The target is a Cthe-2314-like HEPN domain-containing protein from Nitrosomonas oligotropha: MNSEIITIIREIEHLQERLNANHQIIFSKIHNIQSSDRRLTVFTQLFGILDRAKMGFEYSHFSLNSEEIKASMFSGLTNDEFIQRVNSFIHFIAIEMNHAYFSVIEAFLRQILRVSAKNSPQNFWELKESILKTLNLQQWAEFLRFYSYIRNTQHNNGLFFPSDQKDVEVSYKGKIFPFICAQKIEFLNPDLRLILVSDGNSFVYDVCTSEKIIALPYIPDPSHFEYTPISEV

The starting binder is a nanobody of 119 residues: QVQLVESGGGLVQAGGTLKLSCAASGSIYFYLKMAWYRQAPGKQRELVASISLLGSTDYADSVKGRFTISKDNAENTLYLRMNSLKPEDTAVYYCKAKVWKRGRYVDYWGQGTQVTVSS

Predicted starting complex, target first:
Amino acid sequence: MNSEIITIIREIEHLQERLNANHQIIFSKIHNIQSSDRRLTVFTQLFGILDRAKMGFEYSHFSLNSEEIKASMFSGLTNDEFIQRVNSFIHFIAIEMNHAYFSVIEAFLRQILRVSAKNSPQNFWELKESILKTLNLQQWAEFLRFYSYIRNTQHNNGLFFPSDQKDVEVSYKGKIFPFICAQKIEFLNPDLRLILVSDGNSFVYDVCTSEKIIALPYIPDPSHFEYTPISEV
Amino acid sequence: QVQLVESGGGLVQAGGTLKLSCAASGSIYFYLKMAWYRQAPGKQRELVASISLLGSTDYADSVKGRFTISKDNAENTLYLRMNSLKPEDTAVYYCKAKVWKRGRYVDYWGQGTQVTVSS
């Protein structure tokens, strides 16, 4: 457990380095791009999400190695109960990291379509199809399809509830993943969540550098104005 | 259950090159970490090199600059390219994978492959 948490923390740090590198590359590729441009702020926002997730994993690591934390915050627990509580928190952090990360990506994609195609589908299936077609990014179809089925479970306590009530097998990275109606998906572990974050970063970069999007002079970030409650839109 | 099978070991002259392979029965794309360990006679098993889920690498100081770890996710194979081999590199080399199984991480080991470096 401790060595695995350290490995996960290091993977998150490397993903943060890739986000920063993509930010720098896009800054250099787009003439006179403003720091407020959504093609830049998306990477800053994703970086911050990973930083908060990393803090949670760091706390979990410290908890497993500190008698003071065990005694003060987990008093009265057996060693097994303590370990179970820390593992539960690690699972929670990994889930919430993915939820927050992909919520930002979805909002980013809606903004991209709003400025590039004057269309902003509410339905995620339509959103992903529109992005793939509008930007000629069909190499991302497998990833987005896999994510769309995972997304279905996000509000159903991990249970798969498709509208057509059919089981499906989904290919991703050369592996087949089963989604069984009304059953919890058990393959969604911390490793797979890190892989999804990694593909999400590369996908966002490819959206930003796609021919149609890289040519735009400016893309506003609506969420930037929403963080200043006294200065309204 | 994950199975790991090493190959590519053998006898080589000092200064020579070998490439070890470790074939996995599962999709290594999803393994948290894979590594090469070695054990010389009378010594404890030691880490040689590791590669993470997303491709980050670490090396023991004794092999840094001479050895290269890599993986091919499409072929489910881990590699170790060993250059400028020395007699002190003589050991049995083991492949290791750290894999998520049934709510926890499990370590899997190969059977090992002998590397002998003659002077």
């Amino acid at each position: 457990m401790n060595s695995e948490i350290i490995t996960i923390i290091r993977e998150i740090e490397h993903l943060q380095e890739r986000l920063n590198a993509n930010h720098q590359i896009i800054f250099s590729k787009i003439h006179n791009i403003q720091s407020s441009d959504r093609r830049l702020t998306v990477f800053t926002q994703l970086f911050g999400i990973l930083d908060r997730a990393k803090m949670g994993f760091e706390y979990s690591h410290f908890s497993l190695n500190s008698e003071e934390i065990k005694a003060s915050m987990f008093s009265g627990l057996t060693n097994d109960e303590f370990i179970q509580r820390v593992n539960s928190f690690i699972h929670f952090i990994a889930i919430e990291m993915n939820h927050a990360y992909f919520s930002v990506i979805e909002a980013f994609l809606r903004q991209i379509l709003r400025v590039s195609a004057k269309n902003s589908p509410q339905n995620f299936w339509e959103l992903k199809e529109s992005i793939l077609k509008t930007l000629n990014l069909q190499q991302w179809a497998e990833f987005l399809r896999f994510y769309s089925y995972i997304r279905n479970t996000q509000h159903n306590n991990g249970l798969f509830f498709p509208s057509d009530q059919k089981d499906v097998e989904v290919s991703y990275k050369g592996k087949i993943f089963p989604f069984i109606c009304a059953q919890k998906i058990e393959f969604l572990n911390p490793d797979l969540r890190l892989i999804l974050v990694s593909d999400g970063n590369s996908f966002v970069y490819d959206v930003c550098t796609s021919e149609k999007i890289i040519a735009l002079p400016y893309i506003p970030d609506p969420s930037h104005f929403e963080y200043t409650p006294i200065s309204e839109v | 259950q994950v199975q790991l099978v090493e190959s590519g070991g053998g006898l080589v002259q000092a200064g020579g090159t070998l490439k070890l392979s470790c074939a996995a029965s599962g999709s290594i794309y999803f393994y948290l970490k894979m590594a090469w360990y070695r054990q010389a006679p009378g010594k404890q098993r030691e880490l040689v090199a590791s590669i993470s889920l997303l491709g980050s690498t670490d090396y023991a100081d004794s092999v840094k600059g001479r050895f290269t770890i890599s993986k091919d996710n499409a072929e489910n194979t881990l590699y170790l390219r060993m250059n400028s081999l020395k007699p002190e590199d003589t050991a049995v080399y083991y492949c290791k994978a750290k894999v998520w199984k049934r709510g926890r991480y499990v370590d899997y080991w190969g059977q090992g492959t002998q590397v002998t470096v003659s002077s």

Residues are numbered sequentially along each chain, without an antibody numbering scheme. On the target, the site spans a helical stretch from Glu4 to Leu15, a second from Pro190 to Ser198, helical residues around Ile90, and a loop and strand from Lys173 to Pro178. All structures and binding effects here are computed predictions, not experimental measurements. Every mutation is in the binder, and the starting sequence is the first lead.

## Design 1: positions 52 and 56

Ser52→Thr with Ser56→Arg, both in CDR2, is predicted to be beneficial. Thr52 keeps serine's hydrogen bond to target Glu11 and, with its extra methyl group, also packs against it. Arg56 trades a hydrogen bond to target His14 for a salt bridge with Glu11. It also lies against the like-charged target Arg10, which loses its salt bridge to binder Asp58. Closer engagement of Glu11 plausibly outweighs these costs, though either mutation could be responsible. Both enter the lead.

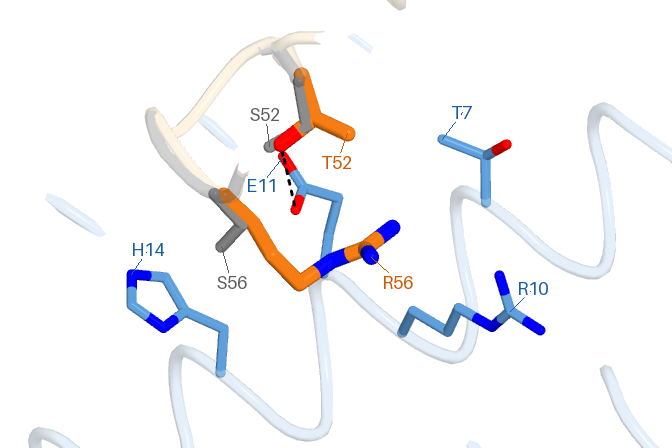
Ser52→Thr and Ser56→Arg near target Thr7, Arg10, Glu11 and His14, with old side chains gray, new ones orange and target residues blue. Only one of the repeated predictions is pictured each time, with dashes for its possible hydrogen bonds; the text follows the consensus of the predictions, so the two can differ.

## Design 2: positions 29 and 105

Tyr29→Pro in CDR1 with Tyr105→Trp in CDR3 is predicted to be neutral. Position 29 leaves target Lys173 and Ile195 for Lys175 and Phe177. Trp105 preserves tyrosine's contacts with target Glu4 and Asp191, and its larger ring also reaches Ile8, Ile90 and Pro190. The added contacts bring no net advantage, and neither mutation is kept.

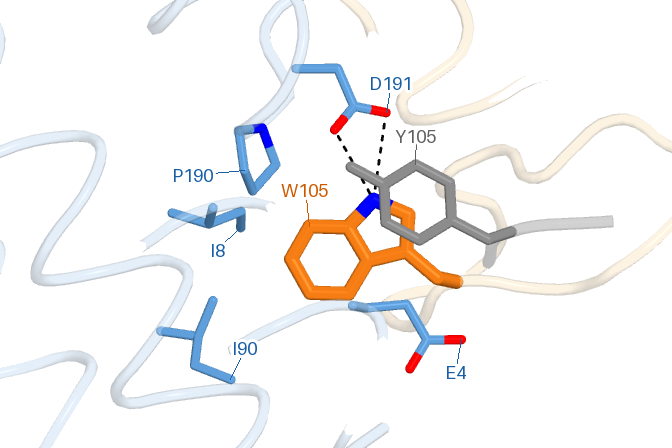
Tyr105→Trp among target Glu4, Ile8, Ile90, Pro190 and Asp191.

## Design 3: positions 29 and 32

With Tyr29→Gln and Leu32→Lys in CDR1, the nanobody is expected to be a much weaker binder. In the current lead, Tyr29 touches target Lys173 and Ile195, while Leu32 rests on Glu4, Thr7 and Asp191. The mutant cannot be placed reliably, so its contacts are unknown. Lysine might seem suited to these acidic neighbours, but confining a charge where leucine sat may be costly. The pair is dropped.

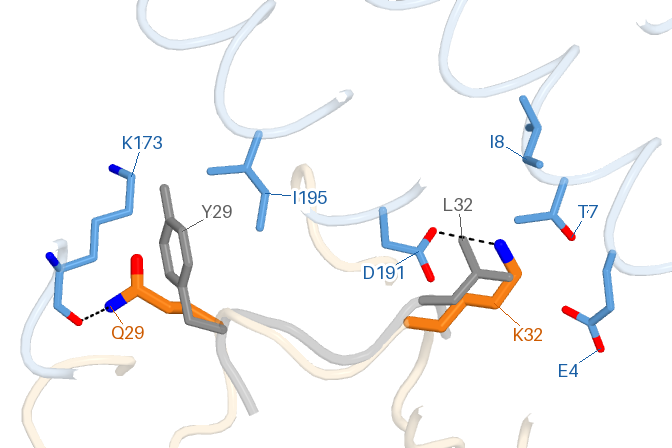
Tyr29→Gln and Leu32→Lys with target Glu4, Thr7, Ile8, Lys173, Asp191 and Ile195.

## Design 4: position 98

Lys98→Ser in CDR3 gives a predicted gain. Lysine forms a salt bridge with target Glu4, which serine only grazes. Elsewhere, binder Leu32 now packs against target Ile8, Thr52 against Thr7, and Trp100 against Ile90, while Arg56's charge clash with target Arg10 eases. Removing the long side chain may let the loops settle closer, which could be worth more than one ion pair. Ser98 joins the lead.

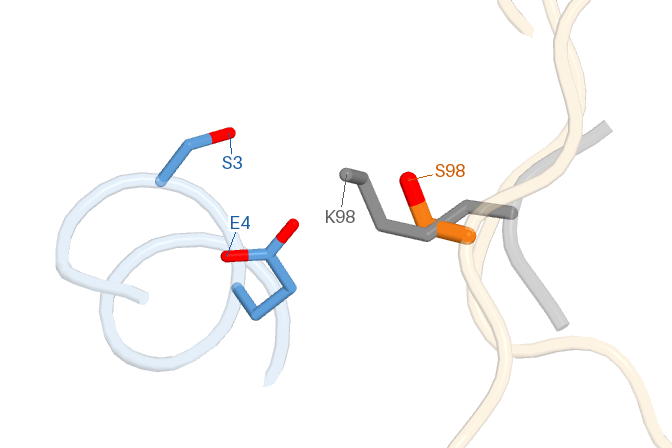
Lys98→Ser beside target Ser3 and Glu4.

## Design 5: position 56

Arg56→Asn leaves the predicted binding about level. The salt bridge to target Glu11 becomes a hydrogen bond, and packing against Arg10 and His14 disappears, while binder Lys33 gains a hydrogen bond to target Thr7. A positive charge therefore seems optional here. The current lead retains Arg56.

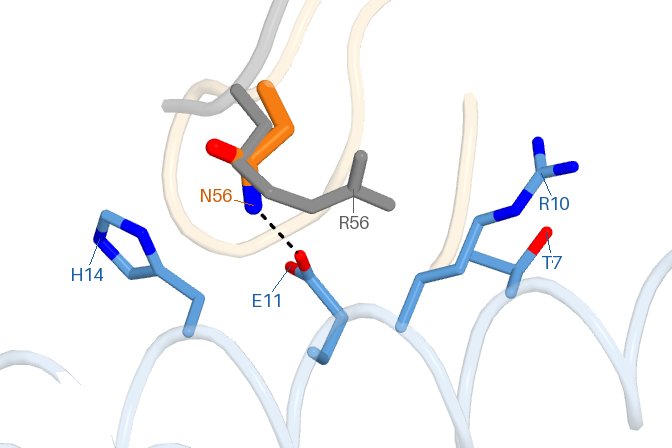
Arg56→Asn near target Thr7, Arg10, Glu11 and His14.

## Design 6: positions 52 and 54

Thr52→Trp with Leu54→Gln is expected to hurt badly. In the current lead, both residues hydrogen-bond to target Glu11, Leu54 through its backbone, and Leu54 also covers His14 and Leu15. No trustworthy arrangement emerges for the mutant. Tryptophan may crowd the helix, or glutamine may be too polar beside target Leu15. Both are discarded.

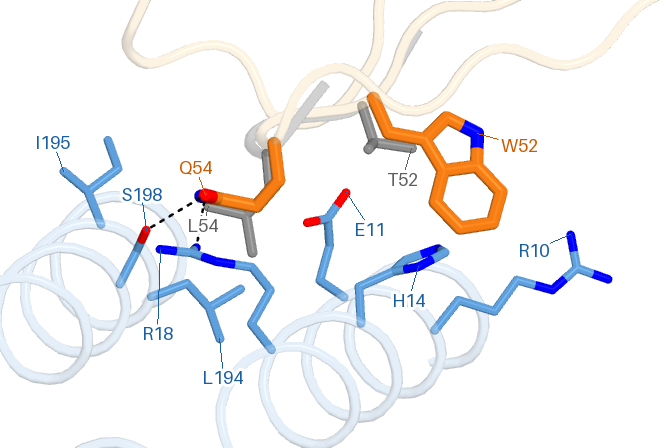
Thr52→Trp and Leu54→Gln with target Arg10, Glu11, His14, Arg18, Leu194, Ile195 and Ser198.

## Design 7: positions 30 and 103

Phe30→Trp in CDR1 with Gly103→Ser in CDR3 produces a large predicted loss. Phe30 nestles among target Phe177, Leu192, Ile195, Lys173 and Lys175. Tryptophan keeps these neighbours and adds Tyr172, while position 103 just brushes target Asn87 in both designs. Binder Trp100 loses target Ile90, but the contacts hardly explain so steep a drop. The lead is unchanged.

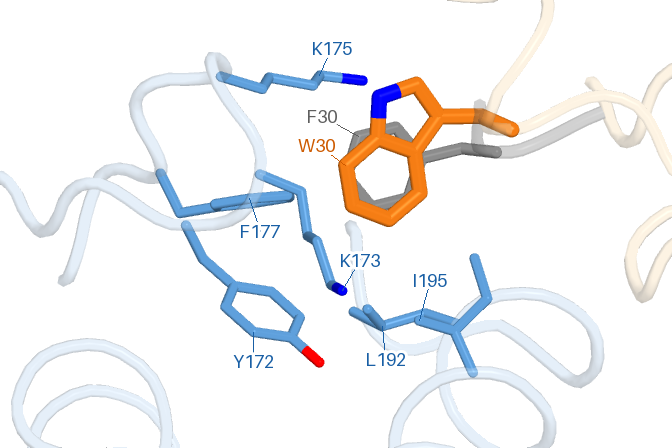
Phe30→Trp among target Tyr172, Lys173, Lys175, Phe177, Leu192 and Ile195.

## Design 8: position 100

Trp100→Phe in CDR3 is predicted to be deleterious. Tryptophan spans target Asn87, Ile90, Asn189 and Pro190, whereas phenylalanine reaches only the last two. Binder Leu32 also slips off target Ile8. This isolated change suggests that the site rewards the breadth of the double ring, and Trp100 stays.

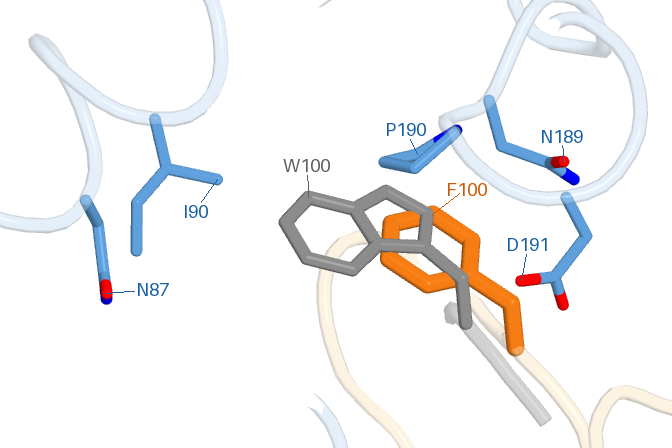
Trp100→Phe near target Asn87, Ile90, Asn189, Pro190 and Asp191.

## Design 9: positions 30 and 52

Phe30→Trp with Thr52→Lys is far inferior by the score. Trp30 touches the same target residues as phenylalanine. Lys52 gives up threonine's hydrogen bond to target Glu11 and its packing on Thr7, without forming a salt bridge. Binder Trp100 again loses target Ile90, hinting that extra bulk at position 30 shifts the binder, although Trp30 is never tested alone. Neither mutation is carried forward.

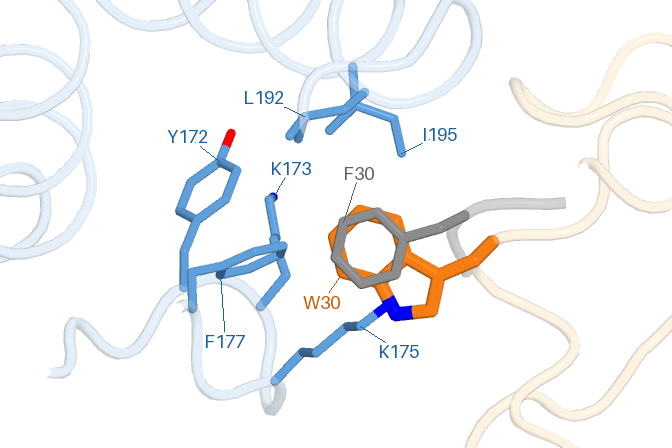
Phe30→Trp with target Tyr172, Lys173, Lys175, Phe177, Leu192 and Ile195.

## Design 10: positions 31 and 99

Tyr31→Phe in CDR1 with Val99→Gly in CDR3 is expected to help. Neither old residue makes a lasting target contact, and both replacements only skim target Asp191. The clearer change is at binder Tyr29, which leaves target Lys173 and Ile195 and hydrogen-bonds to the strand at Lys175 and Ile176. Trimming one or both side chains may let the loops fit better, so the benefit is probably indirect. This becomes the current lead.

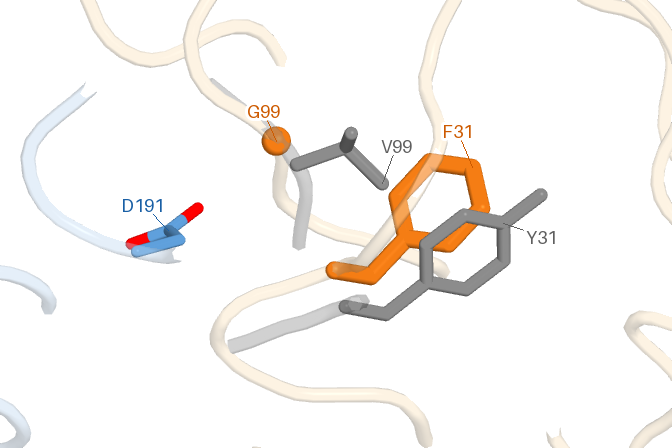
Tyr31→Phe and Val99→Gly near target Asp191.

## Design 11: position 53

Leu53→Asp in CDR2 is expected to make a weaker binder. Leucine lies against target Asp191, Leu194 and Ile195, and its backbone hydrogen-bonds to Glu11. Aspartate keeps only the Ile195 contact and sets a negative charge near both Glu11 and Asp191. Repulsion and lost hydrophobic packing are the likely costs. Leu53 remains.

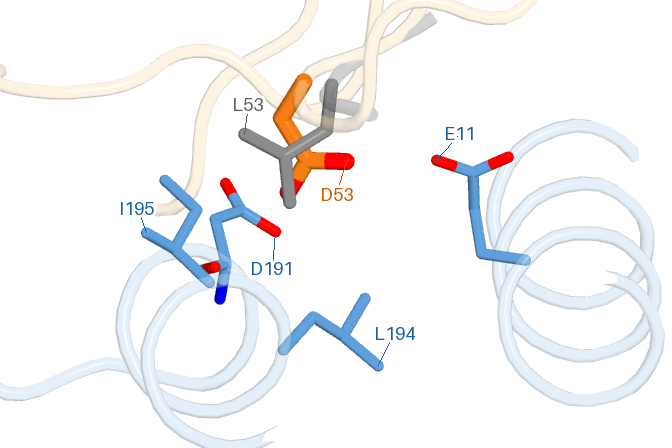
Leu53→Asp among target Glu11, Asp191, Leu194 and Ile195.

## Design 12: positions 53 and 56

A large predicted loss follows Leu53→Phe with Arg56→Lys. Phe53 still meets target Leu194 and Ile195, but loses Asp191 and the backbone bond to Glu11. Lys56 scarcely reaches target Glu11 and leaves Arg10 and His14. Asparagine is tolerated at position 56 while still bonding to Glu11, so losing both links may matter, as may the ring's bulk. The pair is set aside.

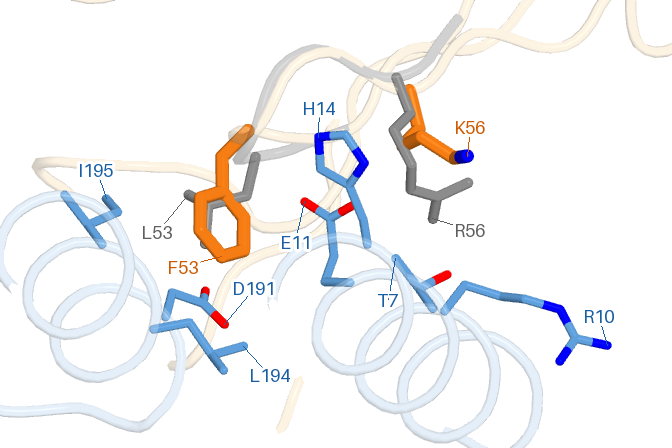
Leu53→Phe and Arg56→Lys with target Thr7, Arg10, Glu11, His14, Asp191, Leu194 and Ile195.

## Design 13: positions 30 and 100

Phe30→Ile with Trp100→Thr is predicted to be strongly deleterious. Ile30 loses target Lys173, Phe177 and Leu192. Thr100 gains backbone hydrogen bonds to target Asn189 and Asp191 but no longer covers Asn87, Ile90 or His91. Binder Tyr29 also lets go of the strand at target Lys175 and Ile176. The new polar contacts apparently cannot make up for two missing aromatic side chains, and the current lead stands.

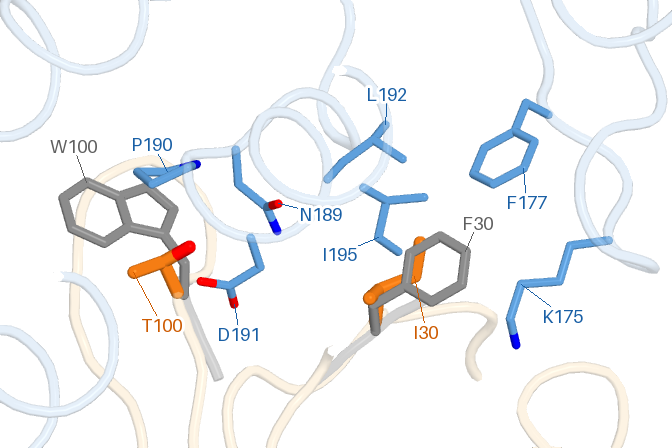
Phe30→Ile and Trp100→Thr with target Lys175, Phe177, Asn189, Pro190, Asp191, Leu192 and Ile195.

## Design 14: position 53

Leu53→Val comes out roughly neutral by the score. Valine still packs against target Leu194 and Ile195, but loses Asp191 and the backbone bond to Glu11. Binder Leu32 picks up Asp191 and Leu54 reaches Leu194, perhaps compensating. That backbone bond thus appears dispensable on its own. The lead keeps leucine.

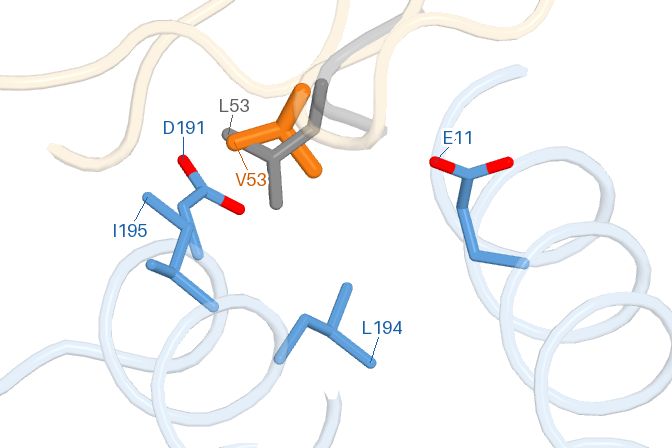
Leu53→Val near target Glu11, Asp191, Leu194 and Ile195.

## What the target wants

Design 10 is the best overall, carrying Tyr31→Phe, Ser52→Thr, Ser56→Arg, Lys98→Ser and Val99→Gly. Its interface is modelled with confidence, and it is expected to be a much stronger binder than the starting nanobody.

Its sequence is: QVQLVESGGGLVQAGGTLKLSCAASGSIYFFLKMAWYRQAPGKQRELVASITLLGRTDYADSVKGRFTISKDNAENTLYLRMNSLKPEDTAVYYCKASGWKRGRYVDYWGQGTQVTVSS

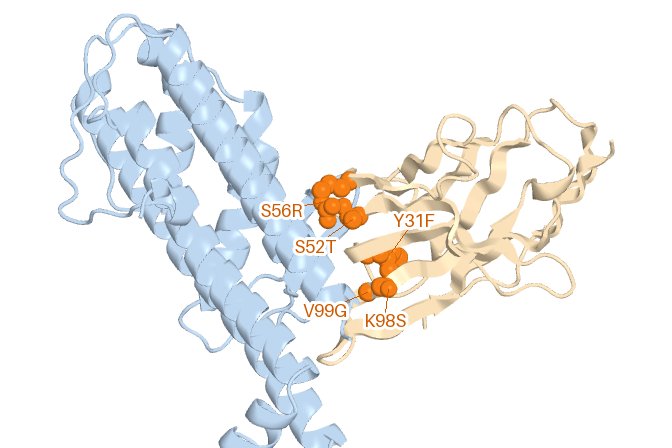
The final complex, with the target pale blue, the binder pale orange and side chains that differ from the start as orange spheres.

The predictions favor aromatic side chains on two target patches: binder Phe30 against target Phe177, Leu192 and Ile195, and binder Trp100 across target Ile90 and Pro190. Between them, they favor leucine or valine at binder position 53, facing target Leu194 and Ile195, with Leu32 and Leu54 retained along the first helix. Target Glu11 is well served by a compact hydrogen-bonding residue such as binder Thr52, plus arginine or asparagine at 56. Small residues at 98 and, less certainly, 99 appear to help the loops settle.

The clearest things to avoid are a negative charge at binder position 53 and a smaller ring at 100. Long or bulky residues at 52, lysine at 32 and replacements for Phe30 also accompany large predicted losses, though only in paired mutations.